Client: The target is a formyltransferase domain-containing protein from Campylobacter, possibly just one domain of it: MNEVKEIFVSIGRDDINESMGSLLSCGVIDSMDIMALVSAIENRYKKSLDAQFITRDSFESFEAIKDMIDRAFGS

The starting design is a 90-residue minibinder: SMKELLPFMTKEELKQRLRQYIAIHAVKHGMSAPETAKEFYESGELKHISGENWSEQVDRLSDEELIEAIKVIIDKLEEDAKEARKKRNQ

A model of the two together, with the target as the first chain:
């Protein structure tokens, strides 16, 4: 089960898959998608995502998003 | 909508949202958060966050000032998204 995929589905973007890269750079996701992702991430993990983790690199791939979540909330 | 939730948020939640949304705008435009805050101040779109000590300035805002600033940034993020969607459809 891919938790990042579930998060994208929850914001209405079931068209985005793990094989995709450069999500932000290539315009696959936009500013409203990022806003929705941040909210969905916070709701899923019940923690506030500090703005310091919102960087260009954080949103380019499923791996980058997972690494951001791990750095922000993980051990 | 996020705008409808703002009056029910605590001051700490409002501060976090404003910082997040400034960061999102900065990321989209390849800028730093202080550069983003400065641009909004110089354009007259934000009145109380000048870029120099933007984090401290956020800490000093009233609930009403925080809500107003967040709404301004949401509008900017929506504009950015509309432009991006046009390019995707072309």
């Amino acid at each position: 089960m891919n938790e990042v995929k579930e998060i994208f589905v929850s914001i209405g973007r079931d068209d985005i898959n793990e094989s995709m890269g450069s999500l932000l750079s290539c315009g696959v996701i936009d500013s409203m998608d990022i806003m929705a992702l941040v909210s969905a991430i916070e709701n899923r993990y019940k923690k506030s995502l500090d703005a310091q983790f919102i960087t260009r690199d954080s949103f380019e791939s499923f791996e980058a998003i997972k690494d951001m979540i791990d750095r922000a909330f993980g051990s | 909508s996020m705008k409808e939730l703002l009056p029910f948020m605590t001051k700490e939640e409002l501060k976090q949202r404003l910082r997040q949304y400034i960061a999102i705008h900065a990321v989209k435009h390849g800028m730093s958060a202080p550069e983003t805050a400065k641009e909004f101040y110089e354009s007259g779109e934000l009145k109380h966050i000048s870029g120099e000590n933007w984090s401290e300035q956020v800490d000093r805002l009233s609930d009403e000032e925080l809500i107003e600033a967040i709404k301004v940034i949401i509008d900017k993020l929506e504009e950015d998204a509309k432009e991006a969607r046009k390019k995707r459809n072309q």

What does the site look like?

Consultant: The structures and effects we discuss are computed predictions, plausible but unconfirmed by measurement. The binder's second helix lies against a hydrophobic patch formed by target I34, M35 and I54, with polar links to target E42, S48 and L49. Its fifth helix meets target S31 and M32 and reaches the loop carrying target D30.

Client: What happens with I24M in the binder?

Consultant: I24, on the second helix, rests against target S31, I34, M35 and I54. Predicted affinity decreases sharply. Methionine keeps the hydrophobic partners and trades target S31 for V38, so the contacts alone hardly explain the drop. Possibly the patch suits a compact, branched side chain better than a long, flexible one.

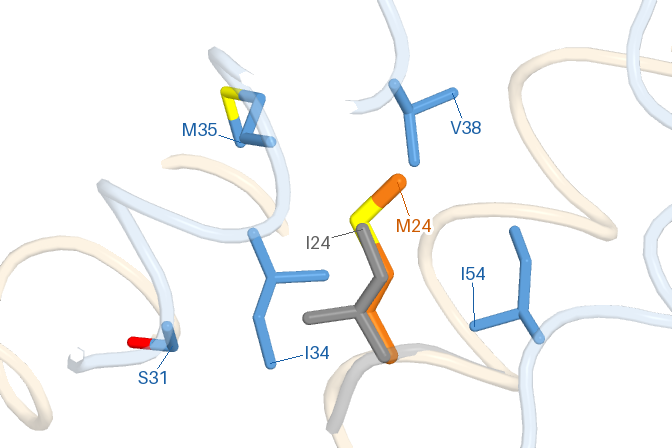
Binder swap I24M, with the old side chain gray, the new one orange, and target S31, I34, M35, V38 and I54 blue. Each close-up shows one of several predicted models, with close polar atoms joined by dashes; a bond that most other predictions lack is treated as absent in the text.

Client: And K11E?

Consultant: K11 is on the second helix, with no lasting target contact. The swap is predicted to be tolerated. Glutamate finds no partner either, which probably explains why reversing the charge matters so little. The starting design remains the incumbent, the best so far and the base for each new mutant.

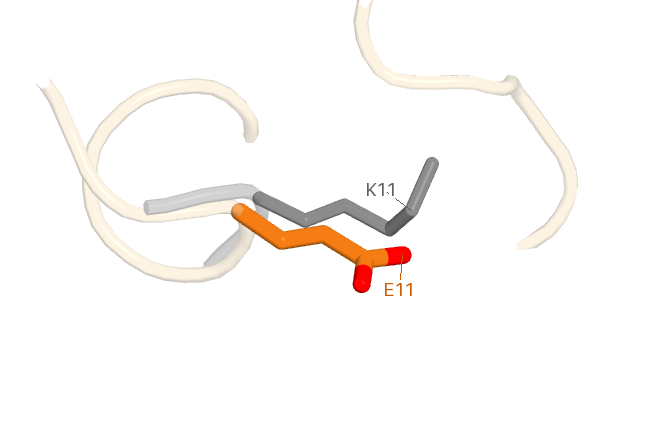
Binder swap K11E, with no target residue near enough to draw.

Client: What about R19K/I74V/R85M?

Consultant: R19 on the second helix grazes target A51. On the fifth, I74 brushes target M35 and R85 forms a salt bridge with target D30. Predicted affinity decreases, so the incumbent stays. K19 and V74 remain marginal, while M85 loses the bridge. Binder A81 also leaves target D30, though binder L77 gains a backbone hydrogen bond to target S31. The lost charge pair is a plausible cause, but the swaps aren't separated.

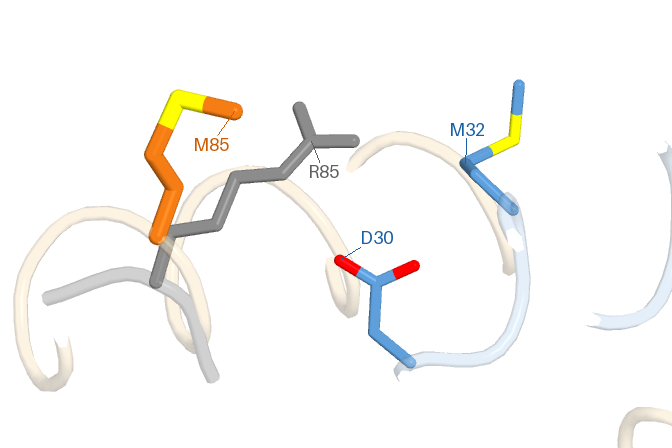
Binder swap R85M beside target D30 and M32.

Client: How does G30Q fare?

Consultant: Binder G30 sits in a loop, just within reach of target R56. Predicted affinity is essentially unchanged, and the swap isn't kept. Glutamine does lean against that arginine, but extra contact at the rim apparently adds little.

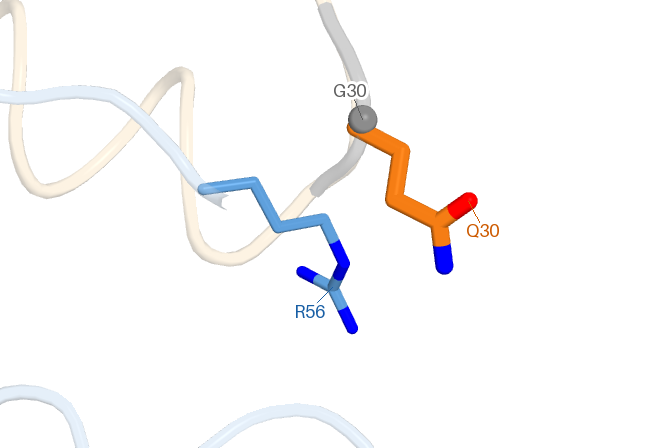
Binder swap G30Q beside target R56.

Client: What does Q20E do?

Consultant: Q20, on the second helix, hydrogen-bonds to target E42 and the backbone of target L49, and touches target I54. This swap is predicted to be severely damaging. Glutamate still touches I54, but loses both bonds and puts a negative charge beside E42. Binder Q16 also loses its bond to target S48. Glutamine's amide can donate hydrogen bonds and a carboxylate cannot, so lost bonding plus repulsion is the likely explanation.

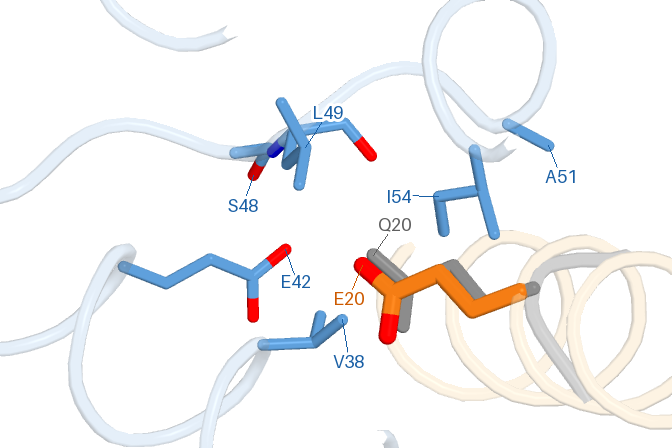
Binder swap Q20E among target V38, E42, S48, L49, A51 and I54.

Client: And the mutant R17Q/I24Q/G30Y?

Consultant: R17, on the second helix, pairs with target E42, I24 sits in the hydrophobic patch, and binder G30 skims target R56. Predicted affinity decreases steeply. The mutant has no reliable placement on the target, so its contacts can't be described. Removing a salt bridge and putting a polar amide into a greasy patch could both hurt, but no single swap can be blamed.

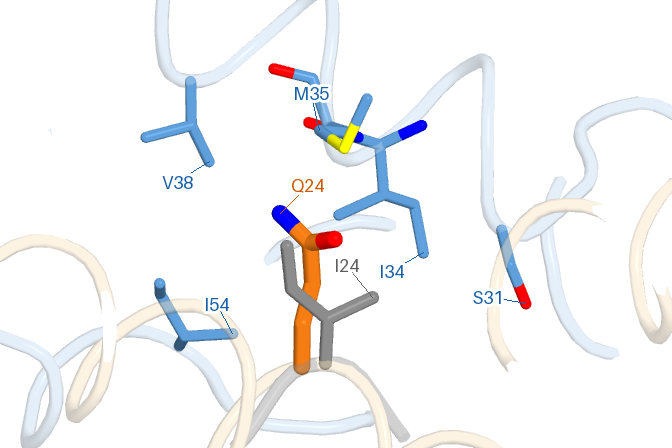
Binder swap I24Q, overlaid on the earlier design's pose, with target S31, I34, M35, V38 and I54.

Client: What about A84V?

Consultant: A84, on the fifth helix, makes glancing contact with target D30. Valine is predicted to be tolerated. It reaches target G27 and D30, but a larger hydrocarbon probably earns little against this polar loop. The starting design is still the incumbent.

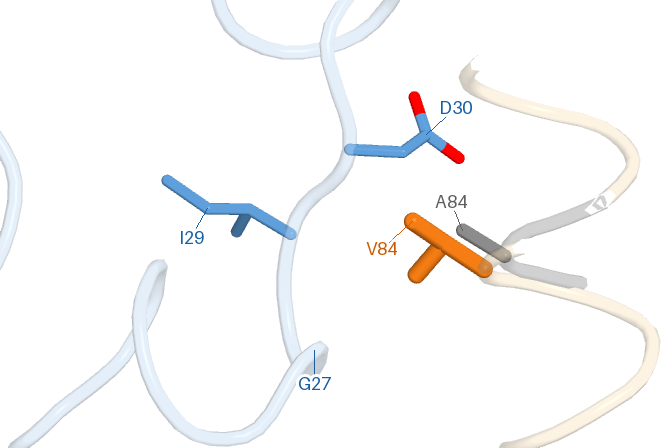
Binder swap A84V near target G27, I29 and D30.

Client: How does K11E/H25Y/T36V fare?

Consultant: K11 and H25 on the second helix and T36 on the third all lack a persistent target partner. Predicted affinity increases, and this mutant becomes the incumbent. The new residues don't engage the target either, while binder Q16 loses its bond to target L49 and binder I24 leaves target S31. The contacts don't explain the gain. Since K11E alone is neutral, the other swaps or the combination may help, perhaps through the binder's own packing.

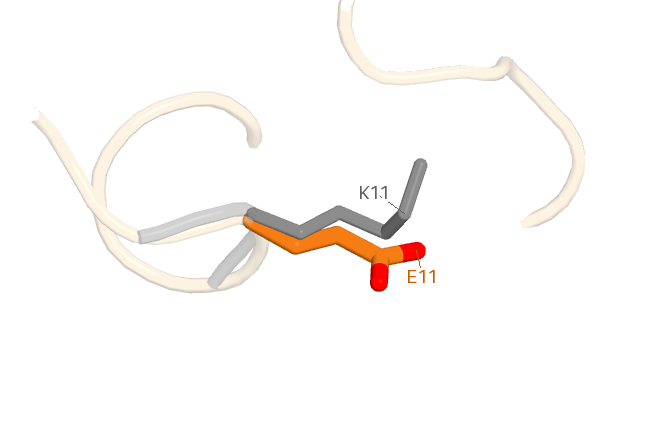
Binder swap K11E within the triple mutant, with no target residue close enough to show.

Client: What happens with A23L/I24R/L77R?

Consultant: A23 on the second helix touches target I54, I24 covers the hydrophobic patch, and L77 on the fifth meets target S31 and M35. The combination is predicted to be highly damaging and is dropped. The binder sits differently, with L23 and R24 off the target. Binder R77 bridges to target D33, bonds to the backbone of target I11 and touches target A36. The original hydrophobic face probably can't accommodate these bulkier, mostly charged replacements.

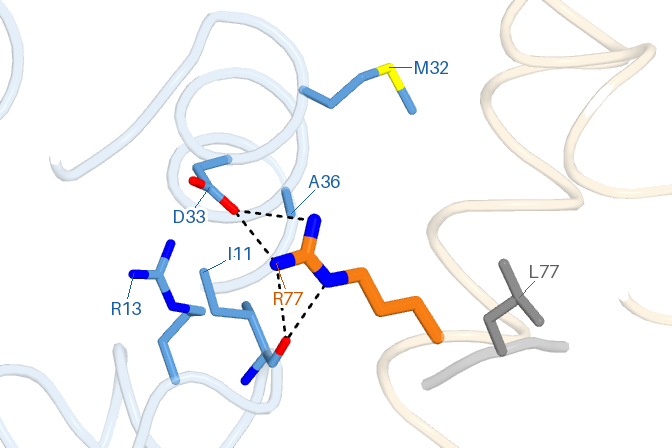
Binder swap L77R, with the old binder overlaid on the new pose, near target I11, R13, M32, D33 and A36.

Client: And I73F?

Consultant: I73 is on the fifth helix and has no regular contact with the target. The swap is predicted to be advantageous and joins the incumbent. Phenylalanine has no target partner either, but binder K28 now touches target S31, and the backbone of binder L77 bonds to that serine. Binder V27 loses its contact with target I54 and its backbone bond to target R56. The larger ring may act indirectly, adjusting how the helices sit.

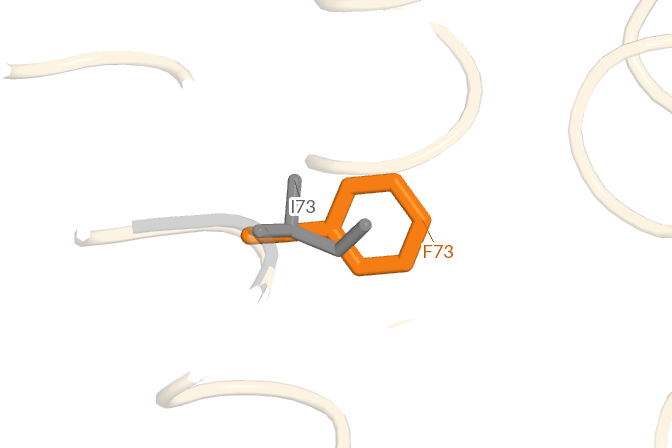
Binder swap I73F, with no target residue within drawing range.

Client: What does E4D do?

Consultant: E4, on the first helix, doesn't engage the target. Predicted affinity holds about level, and the incumbent stands. Aspartate is shorter, equally charged and likewise unengaged, so the interface presumably notices little.

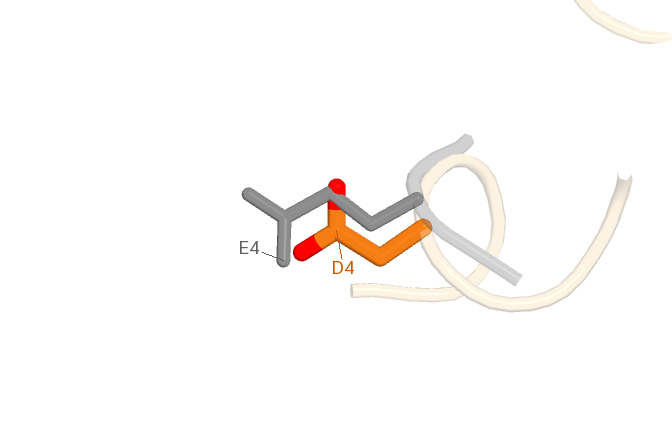
Binder swap E4D, with no target residue near enough to appear.

Client: What about K28V?

Consultant: Binder K28, on the second helix, lies against target S31. Predicted affinity increases, making this mutant the incumbent. Valine keeps that contact, binder V27 recovers target I54 and its backbone bond to target R56, and binder A81 gains a backbone bond to target S31. A compact, uncharged side chain may let both helices settle more snugly.

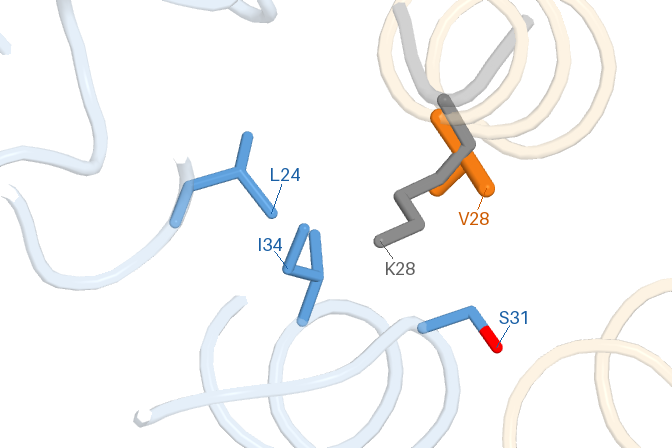
Binder swap K28V near target L24, S31 and I34.

Client: How does A23E fare?

Consultant: A23 rests on target I54. Glutamate is predicted to be tolerated, but isn't carried forward. It touches target A51 as well as I54. Binder Q16 and Q20 pick up target D50 and A51 respectively, while binder V27 loses target I54. There seems to be room for a longer side chain here, with no net benefit.

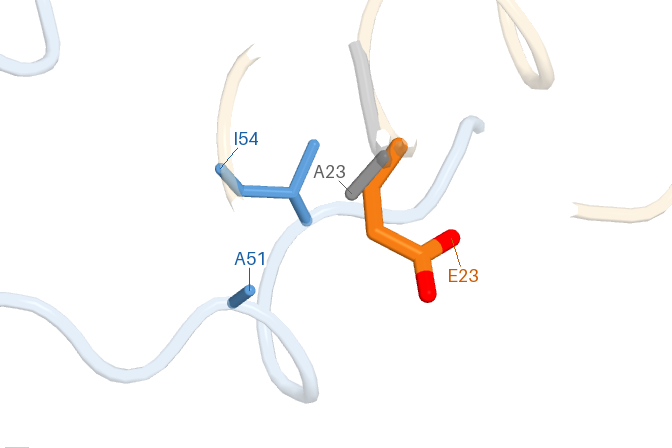
Binder swap A23E beside target A51 and I54.

Client: And V28H?

Consultant: Binder V28 sits against target S31. With histidine, predicted affinity decreases, so valine stays. The ring only grazes the serine, and binder A81 loses its backbone bond there, although binder I24 regains contact with it. Like lysine, histidine may be too large or too polar to fit as valine does.

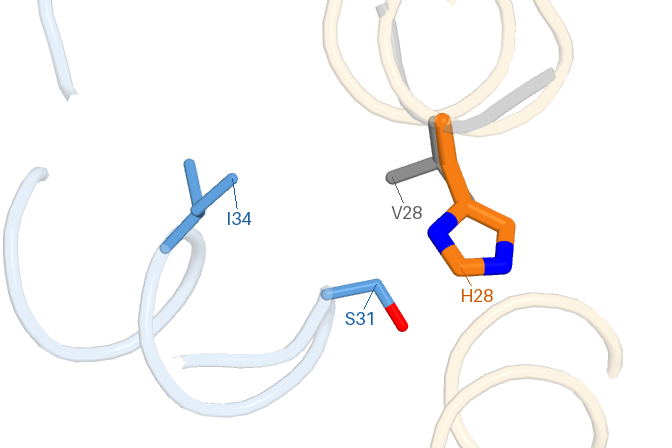
Binder swap V28H near target S31 and I34.

Client: What happens with R88K?

Consultant: R88, on the fifth helix, bonds to the backbone of target G27 and forms a salt bridge with target D30. Predicted affinity stays much the same, and the incumbent keeps arginine. Lysine holds the backbone bond but loses the bridge, which may be dispensable because binder R85 also pairs with that aspartate.

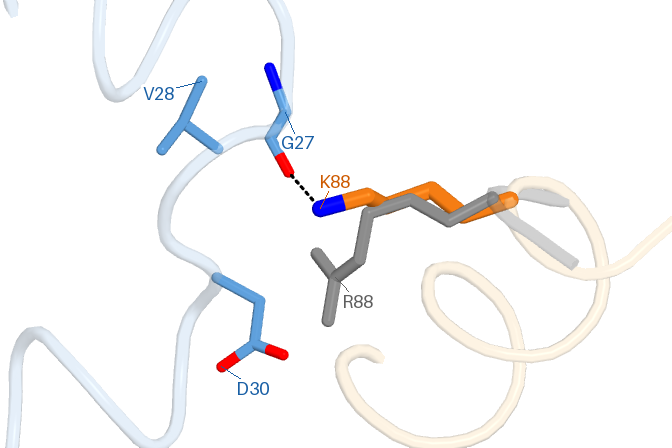
Binder swap R88K near target G27, V28 and D30.

Client: What about Q20R/E78F/R85A?

Consultant: In the incumbent, Q20 bonds to target E42 and the target L49 backbone, and touches target V38 and I54. On the fifth helix, E78 meets target M32 and R85 pairs with target D30. This mutant is predicted to be strongly damaging. R20 keeps the hydrophobic contacts and bridges to target E42, but the backbone bond goes, as does binder R17's bridge to E42. F78 and A85 disengage, binder M2 loses target M35, and binder A81 loses target D30. R20 may simply displace R17 while the fifth helix loses its grip, though each swap's share is unknown.

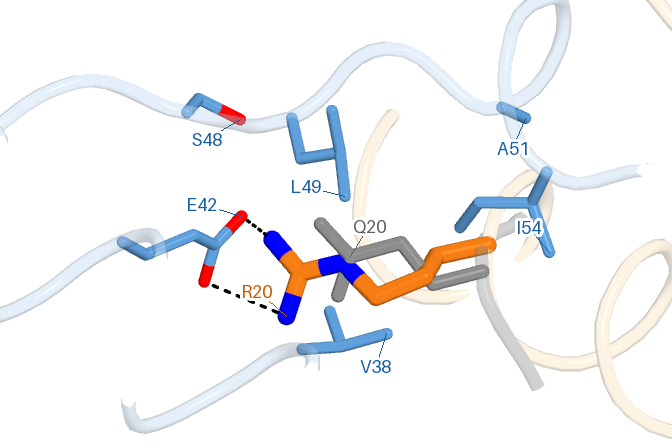
Binder swap Q20R among target V38, E42, S48, L49, A51 and I54.

Client: Which design comes out best overall?

Consultant: The one carrying K11E/H25Y/K28V/T36V/I73F, with a confidently modelled interface and predicted affinity far above the start: SMKELLPFMTEEELKQRLRQYIAIYAVVHGMSAPEVAKEFYESGELKHISGENWSEQVDRLSDEELIEAIKVFIDKLEEDAKEARKKRNQ

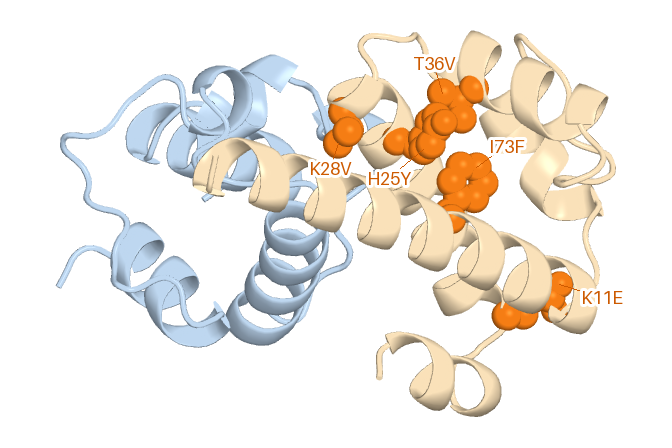
The final complex, with the target pale blue, the binder pale orange, and side chains that differ from the start as orange spheres.

Client: So what does this target want from a binder?

Consultant: The predictions favor a close-fitting hydrophobic face over target I34, M35 and I54, centered on binder I24 and supported by binder Y21, A23, V27 and L77. Even methionine is a poor substitute for that isoleucine. Alongside, they favor a neutral hydrogen-bond donor, binder Q20, reaching target E42 and the L49 backbone, with binder R17 supplying the positive charge.

Near target S31, they prefer compact valine at binder position 28 to lysine or histidine. Binder E78 and A81 cover target M32, and a positive residue at binder 85 seems worth keeping opposite target D30, though that evidence comes from combined swaps. Positions without target contact also deserve attention, as binder F73 shows, whereas extra rim contacts bring little. The predictions argue against an acid facing target E42 and, less directly, against polar or charged side chains in the hydrophobic center.